Editing a nanobody against a Pseudomonas PemK/MazF family toxin

A methionine on a helix near the C-terminus marked the binding site on this target, a PemK/MazF family toxin from a Pseudomonas type II toxin-antitoxin system. All structures and binding outcomes here were computed, not measured.

Target sequence: MAKRFIPLPAPGDIVWCKFPETVGTPGPKRRPCLILGVFDDDHRVRVCYGTSRKTGPEEIFSGEFVMDPQDDGFEISGLGPRTKFDLNNTFDLPFTDRWFHPHRATTLPVPPPKMGTLHPSFMQAIRKALGRE

Starting nanobody: QVQLVESGGGLVQAGGSLRLSCVVSGSIFVNFVMGWYRQAPGKQRELVAAISSTGDTHYVDSVKGRFTISKDNAKKTVYLQMNSLKPEDTADYFCNLMLGWFDDDEVWGQGTQVTVSS

This is the structural model for those sequences.
């Protein structure tokens, strides 16, 4: 069946994901997704939707936060453009090549789907988007 | 189950230093994002400093250059070195673990009081 990526990522990692548009089917586009949780026992992760579209200030709604190239700590994310993450739009997915895509800018023999990680400077934005102020 | 126990608080003169410790206990297989928060009487709890699983750090502007967050993975301990303390730093200081979506994956310690006298 699908091949597992090893090792599992950590919460806060940003990965190339075939984010579903319909339940049970890998999405047609690869998207940057934020790892929200890791489930060791069954090799699954919880991811949320990321997009570079509709990222203007008036287009950011409840449960969403933005990472911008001008923000301190953006450079470790592996993102290029200003990107919005929607914490209300999530899936629990097997961490396999069915649902995730290798990030080609790596020297590893089997490149992982990880493109970067969330800098802790964004921790307050995440907490606000989660309603944990 | 994960538990956090803070220590190192106390009474100190303005300009002094304290080192807070947060000992993590329980079964943990995945590195965590750790933070120090503080709460003064009548105020909301606010972030002070955070450290990622990869060692990246963040500080709020009011403590930059004075406070340093660090961790010792062998001792499962996160530290907050507080130098050049000011009376406005007086608060209860709380250690926090945050694991994304899962509310029960966010863990708080009981807090340790820091009082800075003028």
């Amino acid at each position: 069946m699908a091949k597992r990526f090893i090792p599992l990522p950590a919460p806060g990692d940003i990965v190339w994901c075939k984010f579903p548009e319909t339940v049970g089917t890998p999405g047609p586009k690869r998207r940057p997704c934020l790892i929200l949780g890791v489930f060791d026992d069954d090799h699954r992760v919880r991811v949320c939707y990321g997009t570079s579209r509709k990222t203007g200030p008036e287009e950011i709604f409840s449960g969403e936060f933005v990472m911008d190239p001008q923000d301190d700590g953006f450079e470790i994310s592996g993102l290029g453009p200003r990107t919005k993450f929607d914490l209300n739009n999530t899936f629990d997915l097997p961490f396999t090549d069915r649902w995730f895509h290798p990030h080609r800018a790596t020297t590893l023999p089997v490149p992982p789907p990880k493109m970067g990680t969330l800098h802790p400077s964004f921790m307050q934005a995440i907490r606000k988007a989660l309603g944990r102020e | 189950q994960v538990q956090l126990v803070e220590s190192g608080g106390g009474l100190v003169q303005a300009g002094g230093s304290l080192r807070l410790s947060c000992v993590v206990s329980g079964s943990i297989f995945v590195n965590f994002v750790m933070g120090w928060y503080r709460q003064a009487p009548g105020k909301q709890r606010e972030l002070v400093a955070a450290i990622s699983s990869t060692g990246d750090t963040h500080y709020v502007d009011s403590v930059k250059g004075r406070f340093t967050i660090s961790k010792d993975n062998a001792k499962k301990t996160v530290y907050l070195q507080m130098n050049s303390l000011k009376p406005e730093d007086t608060a209860d200081y709380f250690c926090n673990l945050m694991l994304g979506w899962f509310d029960d994956d966010e863990v708080w310690g009981q807090g340790t009081q820091v009082t800075v006298s003028s």

Residues are numbered sequentially along each chain, not by an antibody scheme. That methionine, target Met123, lay against the binder's Val33, Tyr37 and Met98. The binder's CDR2 loop covered target Pro120, while CDR3 brought aromatic residues to target leucines and acidic ones to target Arg127 and Arg132. Each step edited the best binder so far, called the template.

1. Ser52 to Tyr in CDR2, with Trp101 to Gly in CDR3, made the binder less sticky toward the target in the prediction. Ser52 had rested on target Pro120, and Trp101 on target Leu36 and Leu130. The variant had no reliable pose. Crowding the proline or losing the large indole ring could each have been responsible.

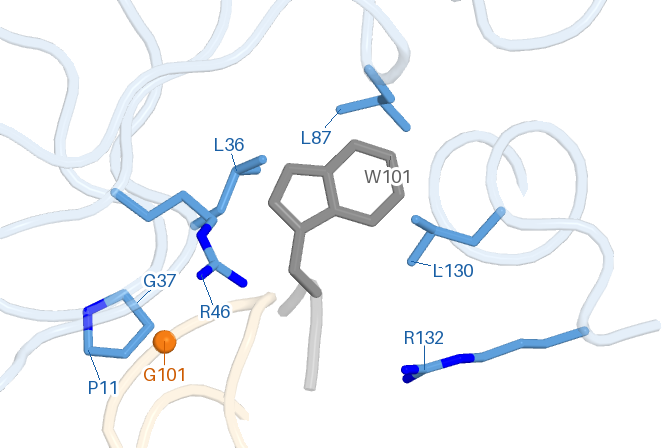
Trp101 to Gly, overlaid on the earlier pose near target Leu36 and Leu130, with the old side chain gray, the new one orange and target residues blue. In every panel, a dashed line is a polar contact in that particular model; some don't hold up in repeat predictions, and the text doesn't count them.

2. His58 to Leu in CDR2, with Met98 to Arg in CDR3, gave a weaker predicted binder than the template. His58 had lain against target Pro120 and Ser121, and Met98 against target Met123. The new arrangement was uncertain, but arginine plausibly suited neither that nonpolar partner nor the positive charge of nearby target Arg127.

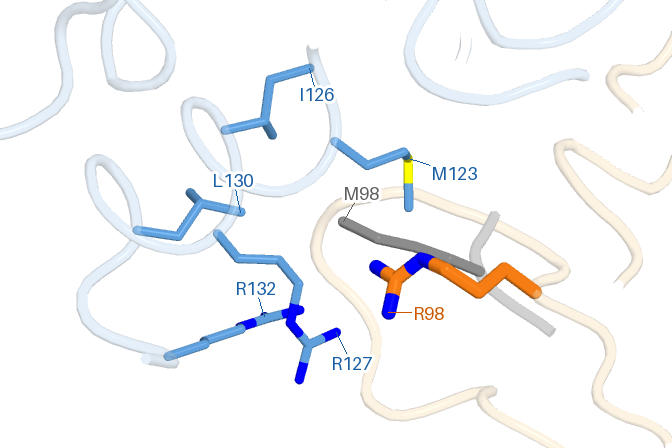
Met98 to Arg, with target Met123, Ile126 and Arg127.

3. The binder with Asp56 to Ser was predicted to underperform the template. This CDR2 aspartate had packed against target His119 and Pro120. No dependable pose emerged, though the shorter serine may have covered too little of those rings.

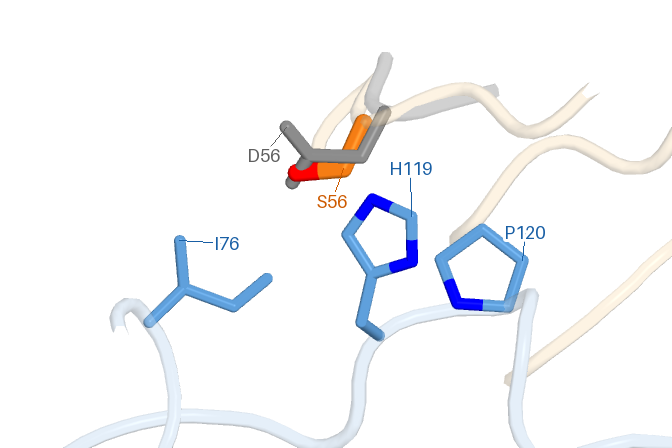
Asp56 to Ser, with target Ile76, His119 and Pro120.

4. Ala50 to Glu brought a decline in predicted affinity. The CDR2 alanine had only grazed target Pro120 and Met123. The variant could not be placed with confidence; a longer, charged side chain was probably hard to accommodate beside two nonpolar residues.

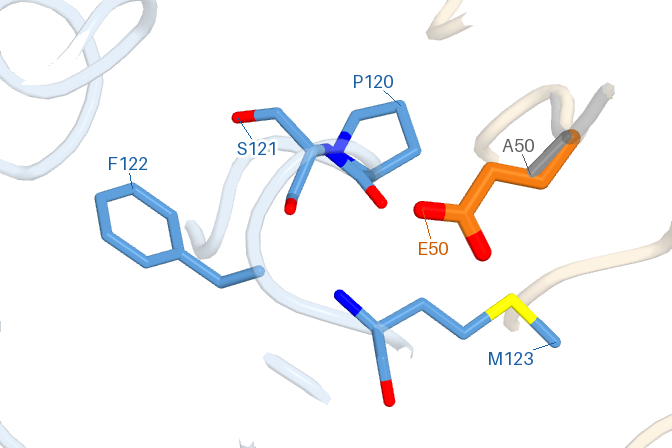
Ala50 to Glu, overlaid on the earlier pose near target Pro120 and Met123.

5. The variant combining Ala50 to Met and Trp101 to Gly was expected to bind less tightly than the template. Methionine added uncharged bulk beside target Pro120 and Met123, while glycine removed the ring that had met target Leu36 and Leu130. The pose was unresolved, and neither edit could be blamed alone.

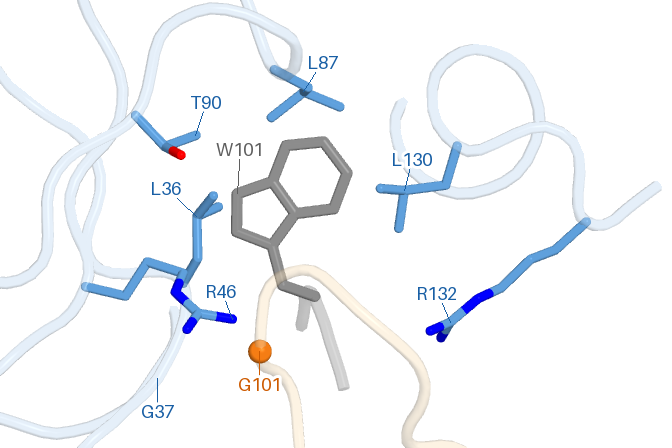
Trp101 to Gly, overlaid on the earlier pose near target Leu36, Leu87 and Leu130.

6. His58 to Thr, with Glu106 to Ser in CDR3, lowered the modelled grip on the target. Threonine offered target Pro120 and Ser121 no flat ring, and serine lacked the charge with which Glu106 had formed salt bridges to target Arg127 and Arg132. Either loss might have mattered, but no trustworthy pose was available.

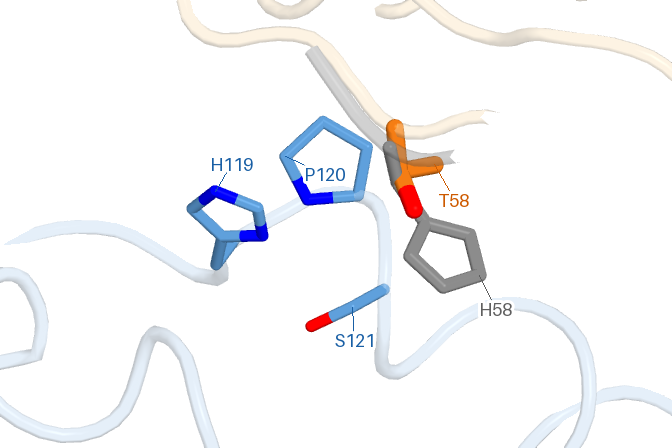
His58 to Thr, with target His119, Pro120 and Ser121.

7. Ala50 to Ile, with Leu99 to Phe in CDR3, produced a weaker predicted binder. Ala50 had brushed target Pro120 and Met123, and Leu99 target Pro11; the new contacts were uncertain. Charged and nonpolar replacements for Ala50 had now both appeared in poorer designs, suggesting limited room there.

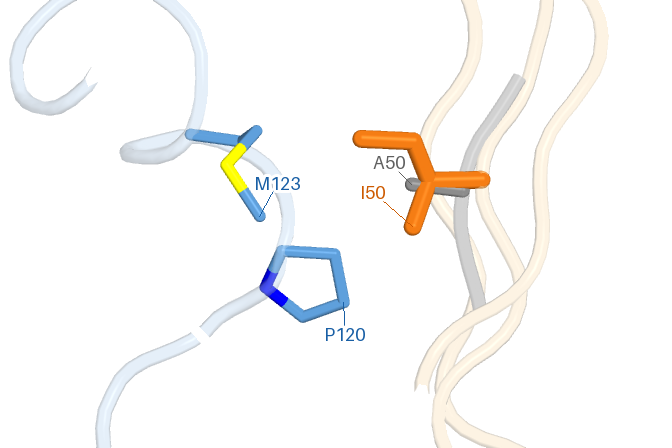
Ala50 to Ile, with target Pro120 and Met123.

8. The binder with Ser52 to Glu and Thr57 to Leu, both in CDR2, fell short of the template in the prediction. Ser52 had sat on target Pro120, while Thr57 had skimmed target His119 and Pro120. Glutamate may have been too long for its place, although the pose was too uncertain to tell.

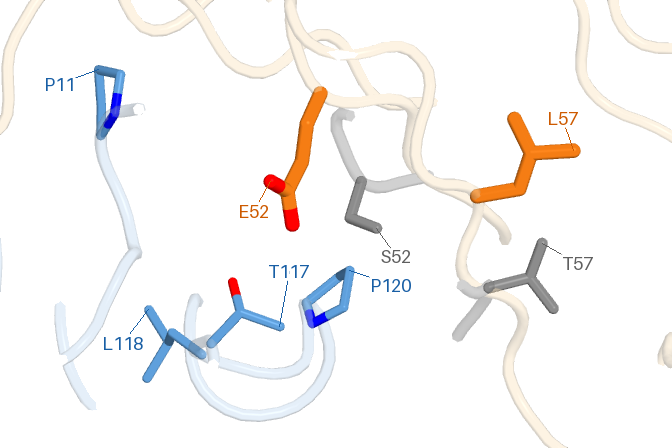
Ser52 to Glu and Thr57 to Leu, with target Leu118 and Pro120.

9. Ser53 to Thr and Thr57 to Ile, both in CDR2, improved predicted affinity, and this variant became the template. Position 53 made no steady target contact before or after, and Ile57 only skimmed target His119 and Pro120, as threonine had. Elsewhere, Tyr37 lost its hydrogen bond to target Arg127, and Trp101 and Phe102 lost their packing on target Leu36 and Gly37, respectively. The contacts did not explain the gain.

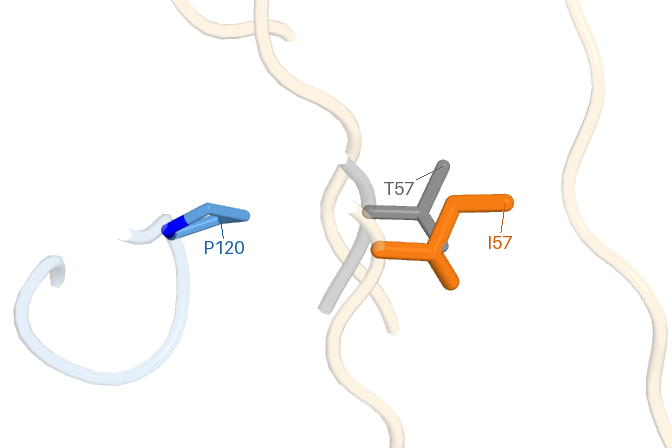
Thr57 to Ile, with target Pro120.

10. The variant carrying His58 to Asn and, in CDR3, Asn96 to Tyr was expected to bind far less tightly than the template. It had no credible pose. Asparagine removed the ring lying against target Pro120 and Ser121, while tyrosine may have crowded target Met123, which Asn96 had touched only lightly.

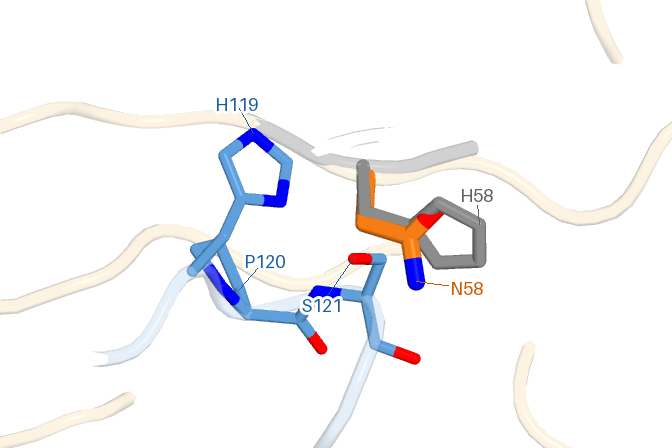
His58 to Asn, overlaid on the earlier pose near target Pro120 and Ser121.

11. Asp56 to Leu, with Asp105 to Glu in CDR3, made the binder stickier in the prediction, and both edits were kept. Asp56 had by now been packing on target Ile76, His119 and Pro120; leucine retained the latter two. Position 105 had no steady partner in either form. Covering those rings with a nonpolar side chain may have helped, though the edits were not separated.

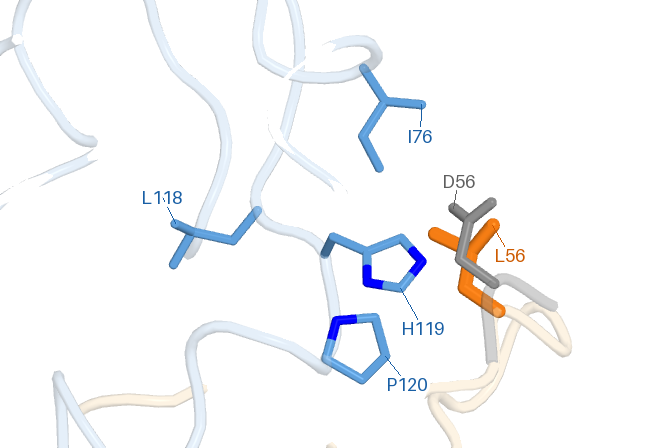
Asp56 to Leu, with target Ile76, His119 and Pro120.

12. His58 to Phe, with Trp101 to Pro, gave a far weaker predicted binder, without a reliable pose. In the current template Trp101 spread across target Leu118, His119, Pro120, Met123 and Ile126, a surface proline could hardly cover. Phenylalanine preserved a ring for target Pro120 and Ser121, but lacked histidine's polar nitrogens.

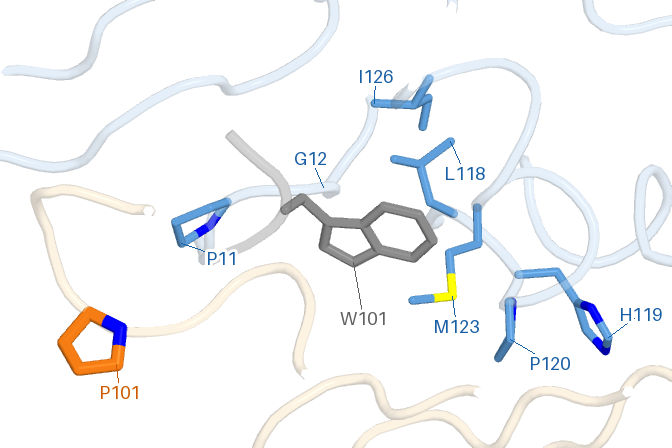
Trp101 to Pro, overlaid on the earlier pose near target Leu118, Pro120, Met123 and Ile126.

13. The binder with Leu56 to Ile and Met98 to Leu was predicted to underperform the template by a wide margin. Ile56 kept target Pro120 but exchanged His119 for Ile76. Met98 had packed on target Met123 and Arg127, whereas leucine merely grazed target Ile126. The pose shifted: Tyr37 gained packing on target Arg127, but Trp101 left target Leu118 and His119, and framework Lys64 lost a salt bridge to target Asp72. Since both edits were nonpolar swaps, shape probably mattered.

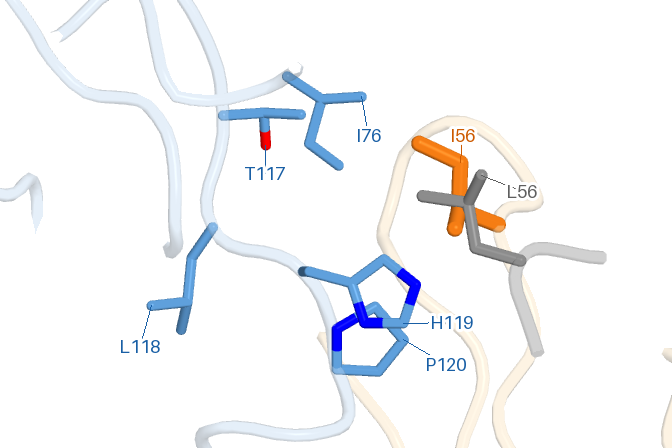
Leu56 to Ile, with target Ile76, His119 and Pro120.

14. Asp103 to Gly in CDR3 raised predicted affinity and was carried forward. In the template, Asp103 held target Arg132 through a backbone hydrogen bond rather than its original salt bridge, and glycine kept that bond. The unchanged contact did not account for the improvement, though glycine may have let the loop bend more comfortably.

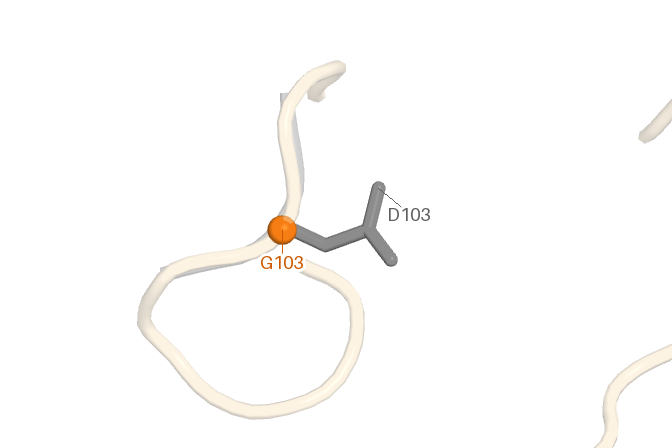
Asp103 to Gly, with no target residue close enough to be drawn.

15. The Glu106 to Asp variant was expected to bind less tightly than the template. Glutamate had packed along target Arg127 and Arg132, with a salt bridge to the former; aspartate bridged both but packed on neither. Phe32 gained contact with target Pro11 and Gly12, and Tyr37 with target Arg127, but Trp101 lost target His119 and Pro120, and the bridge from Lys64 to target Asp72 broke. The shorter acid may have reached its partners at the expense of the fit elsewhere.

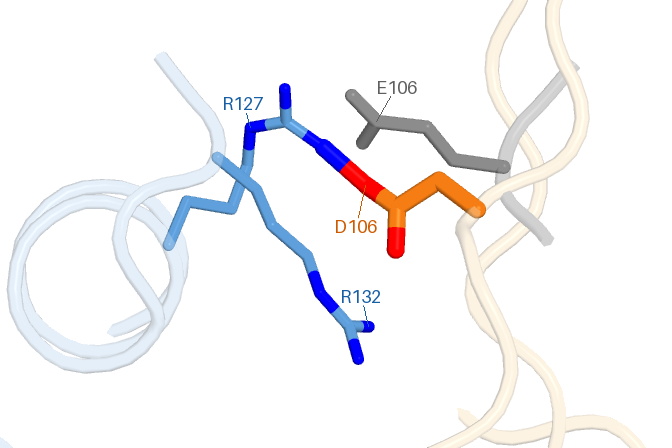
Glu106 to Asp, with target Arg127 and Arg132.

16. Gly35 to His in CDR1, with Ser52 to Tyr, sharply reduced the modelled hold on the target. Gly35 had just reached target Met123, and Ser52 by now only brushed target Pro120. Putting rings in place of these small residues probably crowded the helix, although no dependable pose confirmed it.

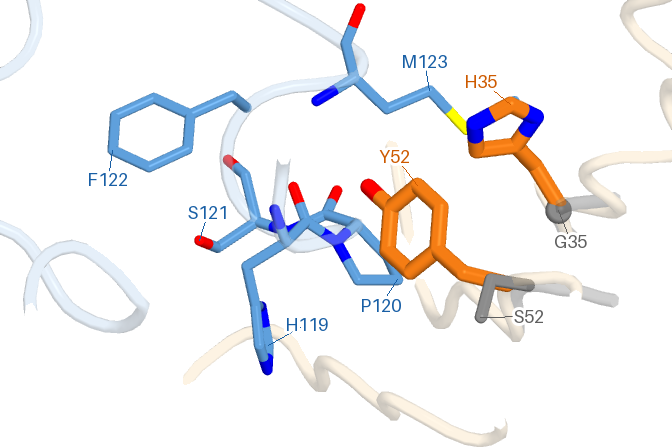
Ser52 to Tyr and Gly35 to His, overlaid on the earlier pose near target Pro120 and Met123.

17. Ser52 to Asp, with Thr53 back to Ser, gave a stronger predicted binder, which became the template. Asp52 packed on target Pro120 where serine had only brushed it, and Trp101 gained contact with target Phe122. Position 53 still had no steady partner. Aspartate may have filled a space too small for glutamate or tyrosine, though none of these was tested alone.

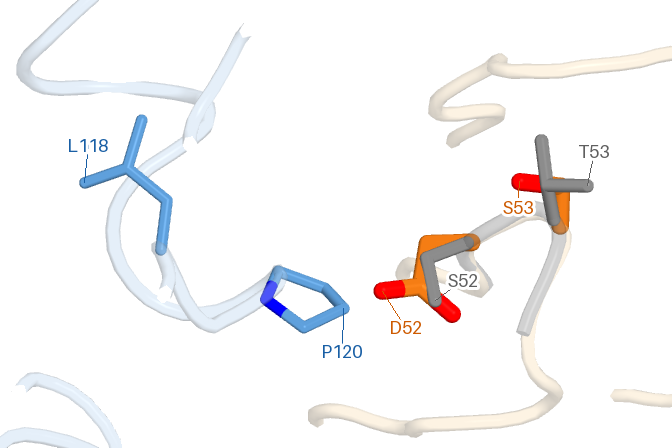
Ser52 to Asp and Thr53 to Ser, with target Leu118 and Pro120.

The design from step 17 was the best overall, with a confidently modelled interface and far better predicted binding than the start. It retained Ser52 to Asp, Asp56 to Leu, Thr57 to Ile, Asp103 to Gly and Asp105 to Glu.

Final nanobody: QVQLVESGGGLVQAGGSLRLSCVVSGSIFVNFVMGWYRQAPGKQRELVAAIDSTGLIHYVDSVKGRFTISKDNAKKTVYLQMNSLKPEDTADYFCNLMLGWFGDEEVWGQGTQVTVSS

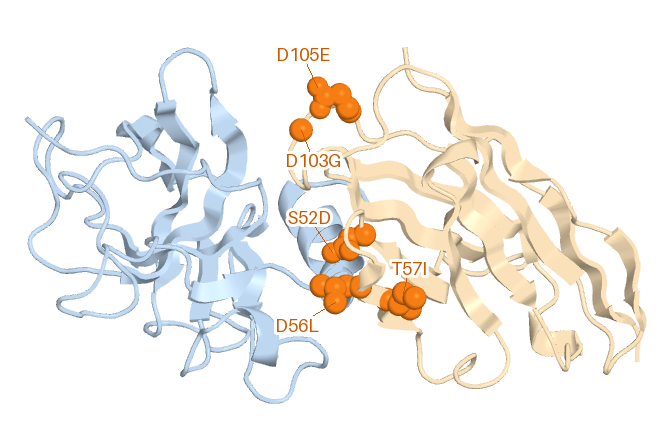
The final complex, with the target pale blue, the binder pale orange and side chains that differ from the start as orange spheres.

The predictions favored a close fit around target Pro120 and Met123. The proline was covered by small Ala50, short Asp52, nonpolar Leu56 and the ring of His58, and the methionine by Val33, Tyr37, Asn96 and flexible Met98. Two large aromatics supplied broad packing: Trp101 across the target from Leu118 to Ile126, and Phe102 against target Leu34, Leu36, Leu87, Leu118 and Ile126. Target Arg127 and Arg132 were best served by the longer acid, Glu106, while a backbone hydrogen bond sufficed at position 103. From the framework, Lys64 paired with target Asp72, Leu47 with target Gln124 and Trp108 with target Arg127.

The predictions disfavored added bulk at binder positions 35, 50 and 96, long side chains at 52, serine at 56, a shortened or neutral residue at 106, and replacement of His58, Met98 or Trp101. Only Ala50 to Glu, Asp56 to Ser and Glu106 to Asp were tested singly, so the other cautions rest on paired edits.